The target is an HMA domain-containing protein from an unclassified Spiroplasma, possibly a single domain of it.

Target sequence: MTLVKIHVPELICSSCSMAIEKRLKKIPNIEFQIGIVTRTVKITYDETLVTKEVIFQQIKKAGYDFDEIATEQL

Starting binder, a nanobody numbered sequentially along its chain: QVQLQESGGGLVQPGGSLRLSCAASGSIESIDVVGWYRQAPGKQREPVAISFDDDDISYAEPVKGRFTISRDNAQNKVYLQMNSLKPEDTAVYYCWLYTYRDESSSWGQGTQVTVSS

The two are predicted to dock like this:
Amino acid sequence: MTLVKIHVPELICSSCSMAIEKRLKKIPNIEFQIGIVTRTVKITYDETLVTKEVIFQQIKKAGYDFDEIATEQL
Amino acid sequence: QVQLQESGGGLVQPGGSLRLSCAASGSIESIDVVGWYRQAPGKQREPVAISFDDDDISYAEPVKGRFTISRDNAQNKVYLQMNSLKPEDTAVYYCWLYTYRDESSSWGQGTQVTVSS
């Protein structure tokens, strides 16, 4: 299991959060938390099933730029 | 239970092409997420291509522009067209299927692809 944490500068409202949530829900077997106040998204995933690149592509398809803060093995 | 069977693997020269097929059978209600994975000797299995629906596809960086995943939902088949093959593409290729309804996945038995002169 891997945890990735990203900062999304444009995550400023509930509709932004809903757009990201909709994309992330398409990915099998992940868990995520969206923090609007901190403008961060935390994603926990199985690195043998999906890659960080797959997760990042879904967030980009929601229309948002982001920066990776951290990635750690759990 | 869903059963997956890959075919189309083999030996090919560098620069060549292969088309992998995956037939799904058993208790299939829908095909939601499909993918192709590969495992080279001594390495972990890695994703190659994942299709979330007909127009939402992710490719591993080393295969972008060379490999194409597609599916025929009416026939419960998934394909991987592999072009411009390189020796580093040599691996056992696995078909993978996930259904949202059951929150479960199925793996194929694998098909060997060998790219060598």
């Amino acid at each position: 299991m891997t945890l990735v944490k990203i900062h999304v500068p444009e995550l400023i409202c509930s509709s932004c959060s809903m757009a990201i949530e909709k994309r992330l829900k398409k990915i099998p077997n992940i868990e995520f938390q969206i923090g609007i106040v901190t403008r961060t998204v935390k994603i926990t995933y199985d690195e043998t099933l999906v890659t960080k690149e797959v997760i990042f592509q879904q967030i980009k398809k929601a229309g948002y730029d982001f920066d990776e803060i951290a990635t750690e093995q759990l | 239970q869903v059963q997956l069977q890959e075919s189309g693997g083999g030996l090919v020269q560098p620069g060549g092409s292969l088309r992998l097929s995956c037939a799904a059978s058993g208790s299939i209600e829908s095909i939601d997420v499909v993918g192709w994975y590969r495992q080279a000797p001594g390495k972990q299995r890695e994703p190659v291509a994942i299709s979330f629906d007909d127009d939402d596809i992710s490719y591993a960086e080393p295969v972008k522009g060379r490999f194409t995943i597609s599916r025929d939902n009416a026939q419960n088949k998934v394909y991987l067209q592999m072009n411009s093959l390189k020796p580093e593409d040599t691996a056992v290729y696995y078909c993978w299927l996930y259904t949202y309804r059951d929150e479960s996945s199925s793996w194929g038995q694998g098909t060997q692809v060998t790219v060598s002169s």

Every structure and effect described here is computed by structure prediction, and none is measured.

## Step 1: F52M and S58M

Does the binder with F52M and S58M show enhanced predicted affinity over the starting design?

Prediction: No, comparable. Both positions lie in CDR2. M52 keeps the phenylalanine's contacts with target K26 and I27 but loses V54. M58 trades serine's hydrogen bond to target Q57 for packing against E53 and V54. A loss and a gain may cancel, and neither mutation is kept.

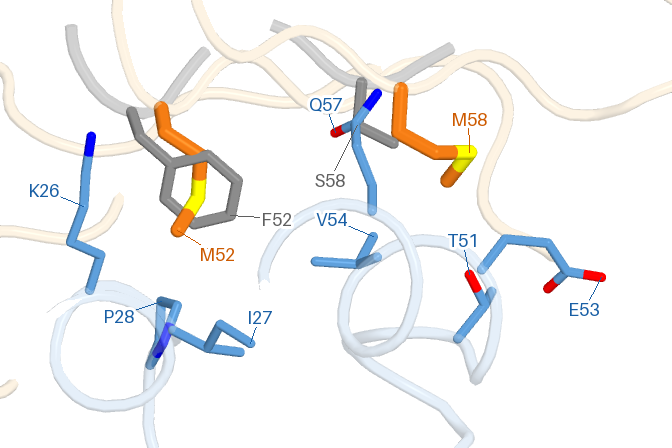
F52M and S58M near target K26, I27, E53, V54 and Q57, with old side chains gray, new ones orange and target residues blue. Throughout, dashed lines are the polar contacts of just the one model drawn; the discussion ignores those that don't recur across predictions.

## Step 2: S58F

Is the target expected to be bound less tightly after S58F?

Prediction: No, more tightly. The serine's hydrogen bond to target Q57 gives way to a ring lying across E53, V54 and Q57, and binder Y98 gains a hydrogen bond to target N29. Covering this stretch of helix seems worth more than the small polar contact. S58F is carried forward.

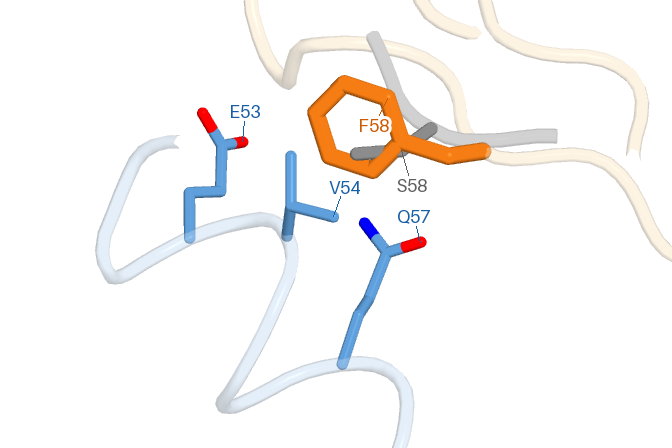
S58F beside target E53, V54 and Q57.

## Step 3: F58N

How does F58N alter the modelled interaction between binder and target?

Prediction: The interaction is diminished. Asparagine hydrogen-bonds to target Q57 and still touches V54, but no longer covers E53. Hydrogen bonds from the binder's I57 backbone to target K61, and from binder Y98 to target N29, also disappear. A small amide apparently cannot replace the broad ring, so F58 stays.

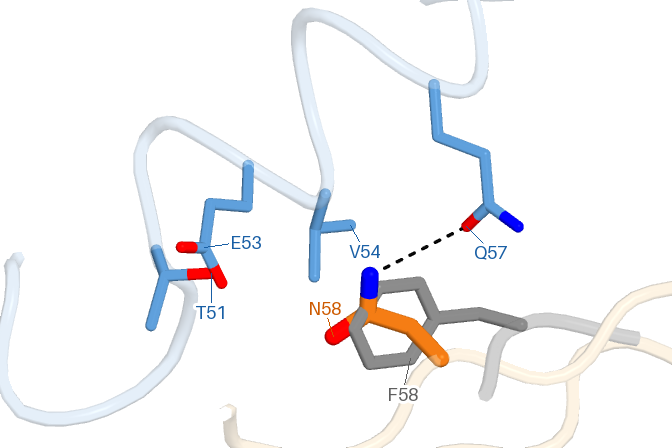
F58N with target T51, E53, V54 and Q57.

## Step 4: F52Y and D102T

Do F52Y and D102T make this nanobody a weaker predicted binder?

Prediction: No, a stronger one. F52 rests against target K26 and I27, whereas Y52, with its added hydroxyl, rests against K26 alone. Position 102 in CDR3 has no lasting target contact before or after. Binder D56 gains packing against target K26, while binder Y98 loses its hydrogen bond to target N29. The contacts offer no clear explanation, and neither mutation can be credited alone. Both are carried forward.

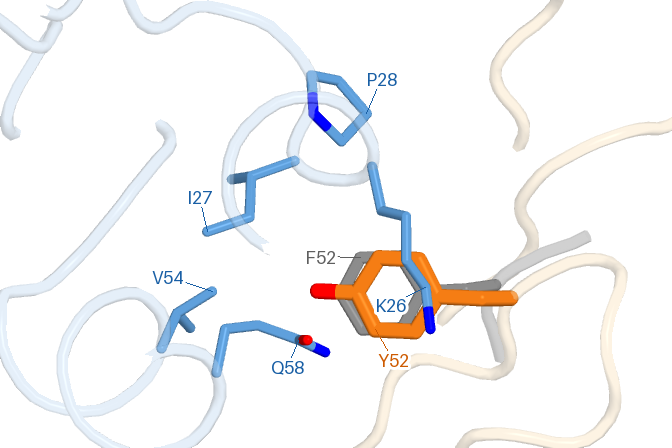
F52Y among target K26, I27, P28, V54 and Q58.

## Step 5: Y100S

If Y100S is made, would you expect a stronger or weaker binder?

Prediction: Much weaker. Y100 in CDR3 lies against target K26 and hydrogen-bonds to its backbone. With serine, the binder cannot be placed reliably on the target, so its new contacts are unknown. Serine is probably too short to do the tyrosine's work, and the mutation is dropped.

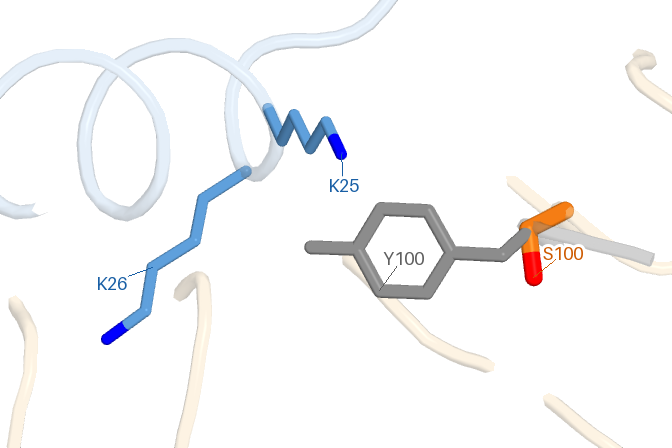
Y100S next to target K25 and K26.

## Step 6: Y100R

Is the Y100R variant predicted to bind better than, worse than or the same as the best design so far?

Prediction: Better. Arginine preserves both the packing against target K26 and the hydrogen bond to its backbone, and binder D54 now leans on K26 too. A positive residue beside lysine may look unpromising, but arginine offers a long stem tipped with hydrogen-bond donors. That reach may be what serine lacks, though the advantage over tyrosine is less clear. Y100R joins S58F, F52Y and D102T.

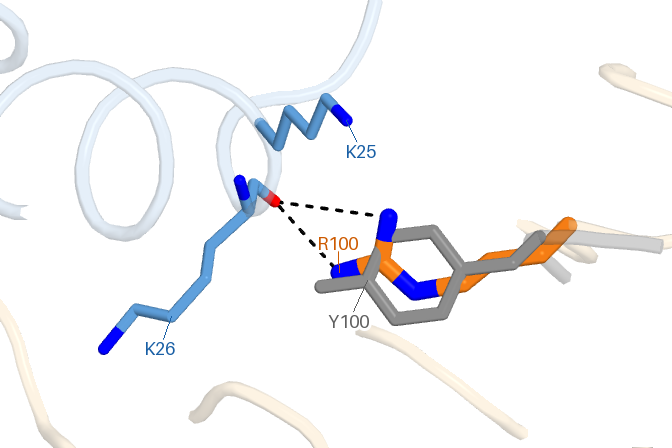
Y100R next to target K25 and K26.

## Step 7: S105D

Does the S105D variant show enhanced computed affinity over the best design so far?

Prediction: No, comparable. S105 in CDR3 only grazes target N29, while aspartate forms a hydrogen bond with it. Binder I50 also gains contact with target V54. The new bond may merely repay the cost of taking water away from a charged group. S105 stays.

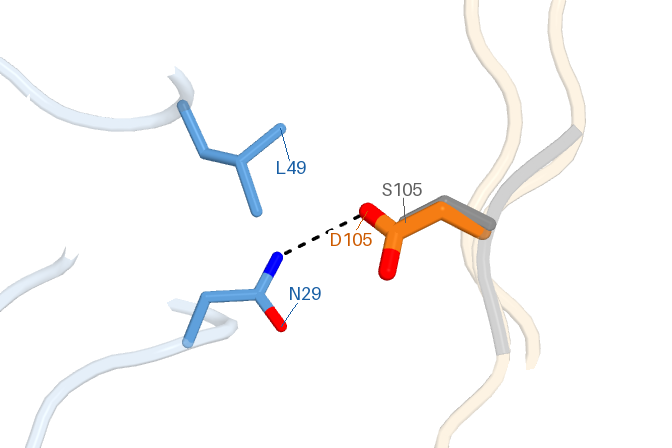
S105D with target N29 and L49.

## Step 8: D55G and S105D

Is the target predicted to be held less tightly after D55G and S105D?

Prediction: No, about equally tightly. D105 again turns a glancing contact with target N29 into a hydrogen bond. Position 55 in CDR2 has no stable target contact as aspartate or glycine, which suggests that this particular negative charge is dispensable. Neither mutation is kept.

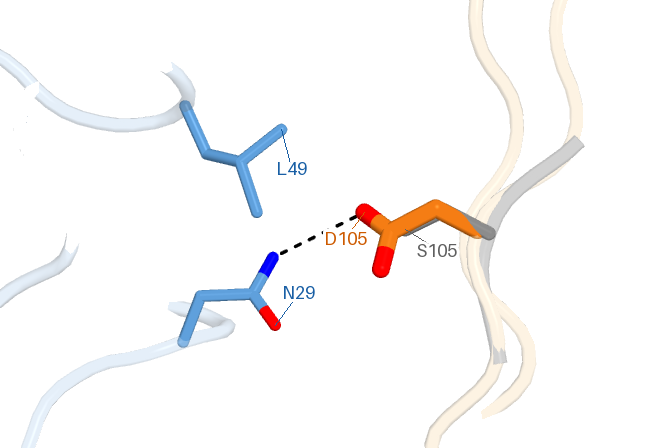
The S105D mutation of this pair, near target N29 and L49.

## Step 9: T99D

What does T99D do to the predicted interaction with the target?

Prediction: It diminishes it. Neither residue at this CDR3 position contacts the target steadily, yet CDR2 contacts shift. Binder D54 loses its packing and salt bridge with target K26, binder D53 picks up a bridge to that lysine, and binder D56 loses packing against target K61. The effect seems indirect, perhaps through a change in loop shape. T99 stays.

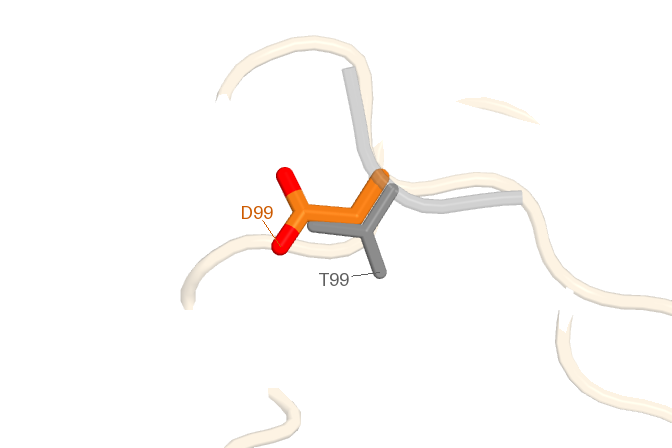
T99D, with no target residue close enough to be drawn.

## Step 10: Y52G

Is Y52G expected to make this nanobody a weaker binder?

Prediction: Yes, far weaker. Glycine removes the ring that rests against target K26, and no dependable arrangement of the complex emerges. It probably leaves a gap and makes CDR2 more flexible. Since methionine is tolerated within the pair in step 1, bulk may matter here more than aromaticity. Y52 stays.

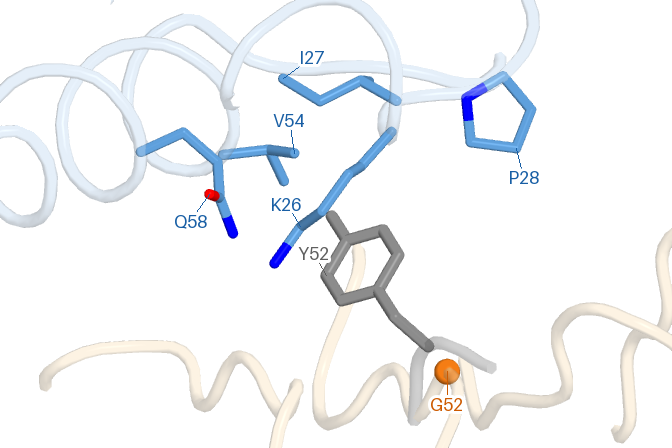
Y52G laid onto the earlier design's pose, with target K26, I27, P28, V54 and Q58.

## Step 11: Y59L

With Y59L, would you call the modelled binder stronger or weaker?

Prediction: Neither; comparable to before. This CDR2 residue hydrogen-bonds to target Q57 through its own backbone, and leucine keeps that bond. The contact does not use the tyrosine ring, which likely explains the tolerance. The mutation is not carried forward.

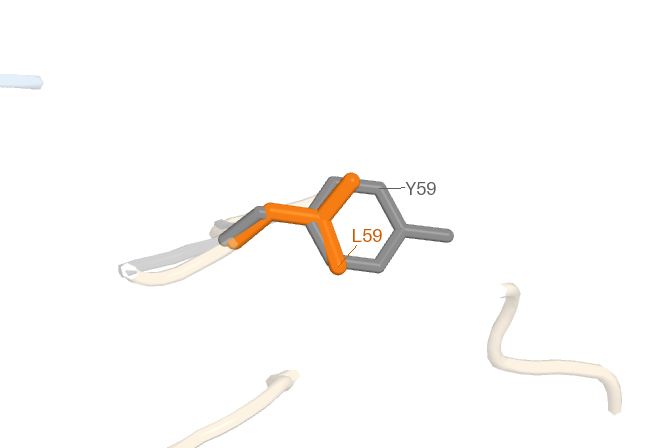
Y59L, with no target residue near enough to be shown.

## Step 12: E29S and S105D

Is predicted binding with E29S and S105D better, worse or the same, compared with the best design so far?

Prediction: The same. Binder position 29 in CDR1 makes no persistent target contact as glutamate or serine. D105 once more hydrogen-bonds to target N29, which S105 only brushes. Alone or in either pairing, that bond brings no evident gain, and neither mutation is kept.

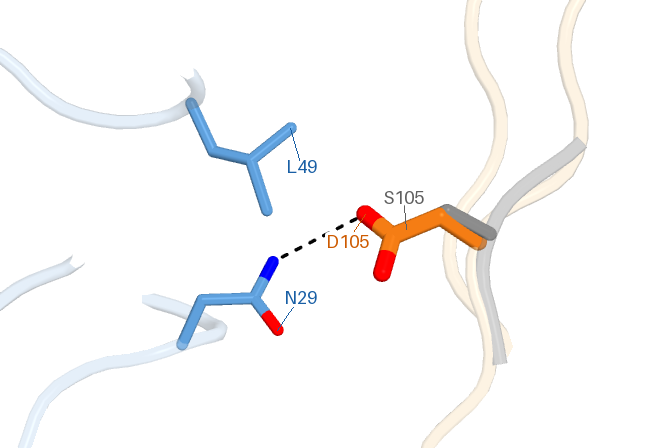
S105D from this pair, alongside target N29 and L49.

## Step 13: I57T

Does I57T enhance predicted affinity over the best design so far?

Prediction: No, it is comparable. Isoleucine and threonine at this CDR2 position both use their backbone to hydrogen-bond to target K61. As at binder position 59, the main chain seems to do the work, so a smaller, more polar side chain changes little. I57 stays.

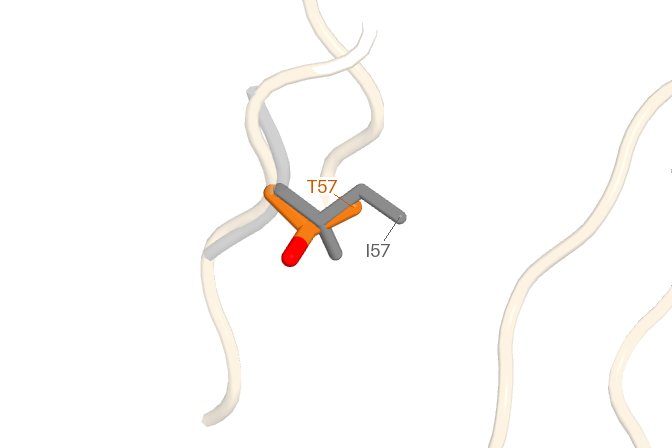
I57T, with no target residue close enough to appear.

## Step 14: Y52F and F58S

Will the target be bound less tightly in the model after Y52F and F58S?

Prediction: Yes, much less tightly. Both positions return to their starting residues. F52 touches target I27, P28, V54 and Q58 as well as K26, while S58 exchanges the ring's packing along the helix for a hydrogen bond to target Q57. Binder P47 loses target V54, and binder D53 replaces D54 in bridging to target K26. Wider contact at position 52 evidently does not compensate. Step 2 suggests that losing F58 contributes, though the shares are unknown. Both reversions are dropped.

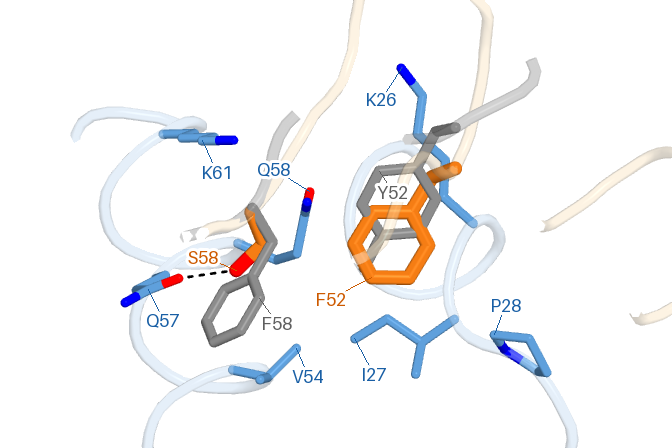
Y52F and F58S with target K26, I27, P28, V54, Q57, Q58 and K61.

## Step 15: Y98R and R100P

How do Y98R and R100P alter the computed interaction?

Prediction: It is greatly diminished. Beforehand, binder Y98 sits against target P28 and binder R100 holds target K26; afterwards, the complex is too uncertain to read contacts from. Arginine may fit the target's proline less well than a ring does, while P100 cannot donate a hydrogen bond and constrains CDR3. Either or both could be responsible, and neither is kept.

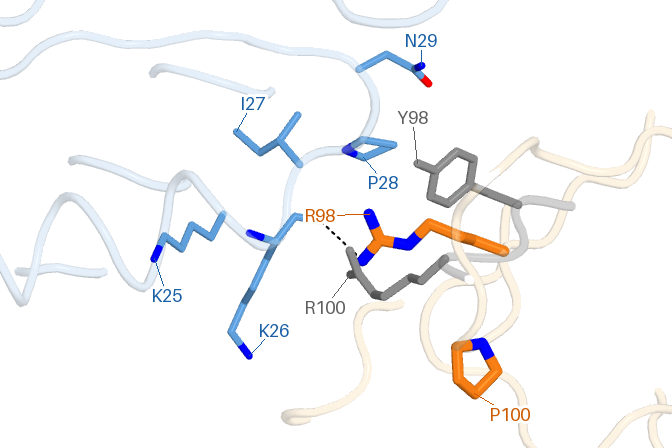
Y98R and R100P beside target K25, K26, I27, P28 and N29.

## Step 16: F58N

Does F58N weaken predicted binding now that the binder carries Y52, R100 and T102?

Prediction: Yes, greatly. In place of the ring's packing against target E53, V54 and Q57, asparagine offers only a hydrogen bond to Q57. As in step 14, binder P47 loses target V54 and binder D53 takes over from D54 at target K26. Binder Y52 gains target I27 and P28, but the ring at 58 appears more important for seating the binder. F58 stays.

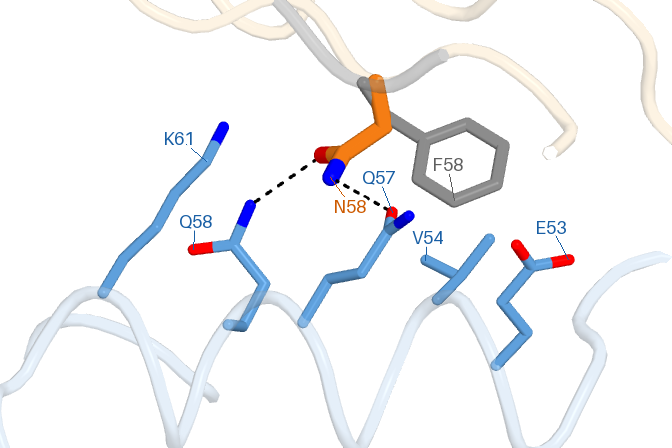
F58N with target E53, V54, Q57, Q58 and K61.

## Step 17: Y59R and R100Q

If Y59R and R100Q are made, would you expect a stronger or weaker binder?

Prediction: Much weaker. The binder has no reliable placement, so the fate of Y59's backbone bond to target Q57 and R100's hold on target K26 is unknown. Glutamine may lack the reach of arginine or tyrosine, and R59 adds positive charge facing a lysine-rich site. Their effects cannot be separated, and both mutations are dropped.

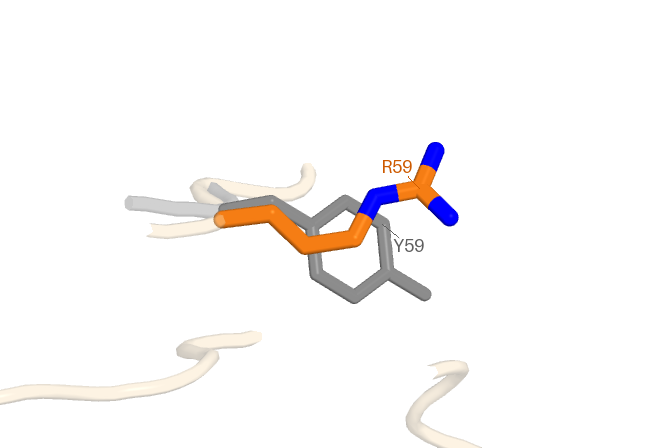
Y59R, with no target residue near enough to be drawn.

## Step 18: Y98L

Is Y98L better, worse or the same for predicted binding, relative to the best design so far?

Prediction: Far worse. Y98 lies against target P28, and with leucine no trustworthy bound structure is found. Aromatic faces stack well on proline rings, so this position probably needs a flat ring more than hydrophobicity alone. Y98 stays.

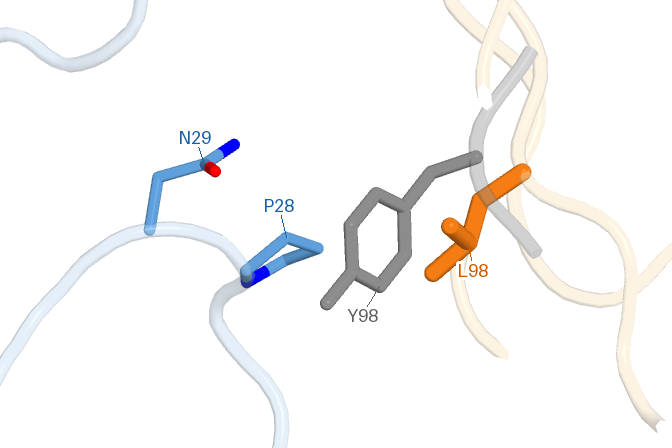
Y98L laid onto the earlier design's pose, with target P28 and N29.

## Step 19: F58R and W96L

Does the variant with F58R and W96L show enhanced predicted affinity over the best design so far?

Prediction: No, greatly diminished. F58 covers target E53, V54 and Q57, and W96 in CDR3 presses against target P28. With both rings replaced, the binder's position is uncertain. Lost packing at either patch could explain this, and neither mutation is kept.

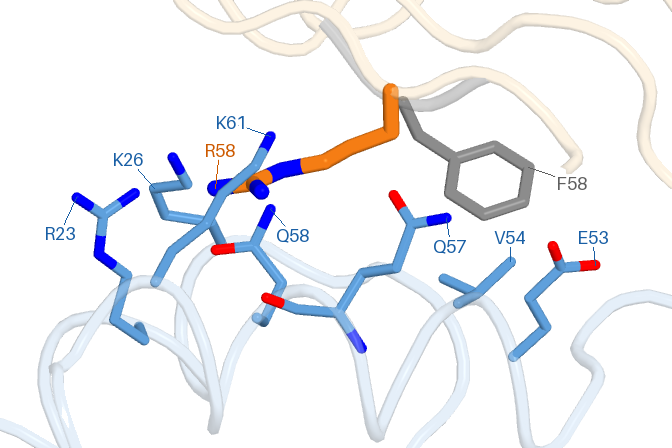
F58R laid onto the earlier design's pose, near target residues including E53, V54, Q57 and K61.

## The final design and what this target wants

The best design overall comes from step 6. It carries F52Y, S58F, Y100R and D102T, and is predicted to bind far better than the start, with a confidently modelled interface.

Final sequence: QVQLQESGGGLVQPGGSLRLSCAASGSIESIDVVGWYRQAPGKQREPVAISYDDDDIFYAEPVKGRFTISRDNAQNKVYLQMNSLKPEDTAVYYCWLYTRRTESSSWGQGTQVTVSS

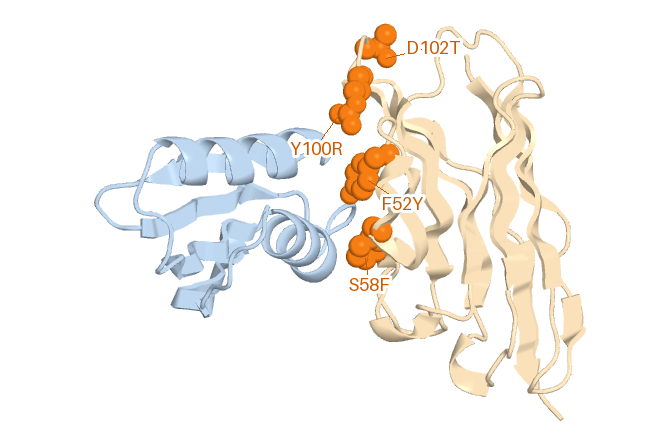
The whole final complex, with the target pale blue, the binder pale orange and side chains that differ from the start as orange spheres.

The predictions favor a broad hydrophobic ring at binder position 58, covering target E53, V54 and Q57. They also favor an aromatic residue at binder position 98 against target P28, which binder V33 and W96 touch as well. Around target K26, they favor a bulky residue at binder position 52, tyrosine in the best design, and a long hydrogen-bonding one at 100, where arginine outdoes tyrosine.

Acidic CDR2 residues complement the target's positive charges: binder D54 bridges to target K26, and binder D56 to target R23, K26 and K61. From the binder's framework, Y37 and W107 meet target L49, and P47 meets target T51 and V54. None of these is mutated, so their importance is inferred from contacts alone.

The predictions argue against small polar residues at binder position 58, glycine at 52, leucine at 98, serine at 100 and aspartate at 99, even though 99 has no steady target contact. The mutations tried at binder positions 29, 55, 57, 59 and 105 make little difference. Overall, they favor well-fitted bulky side chains over an extra hydrogen bond to target N29 or Q57.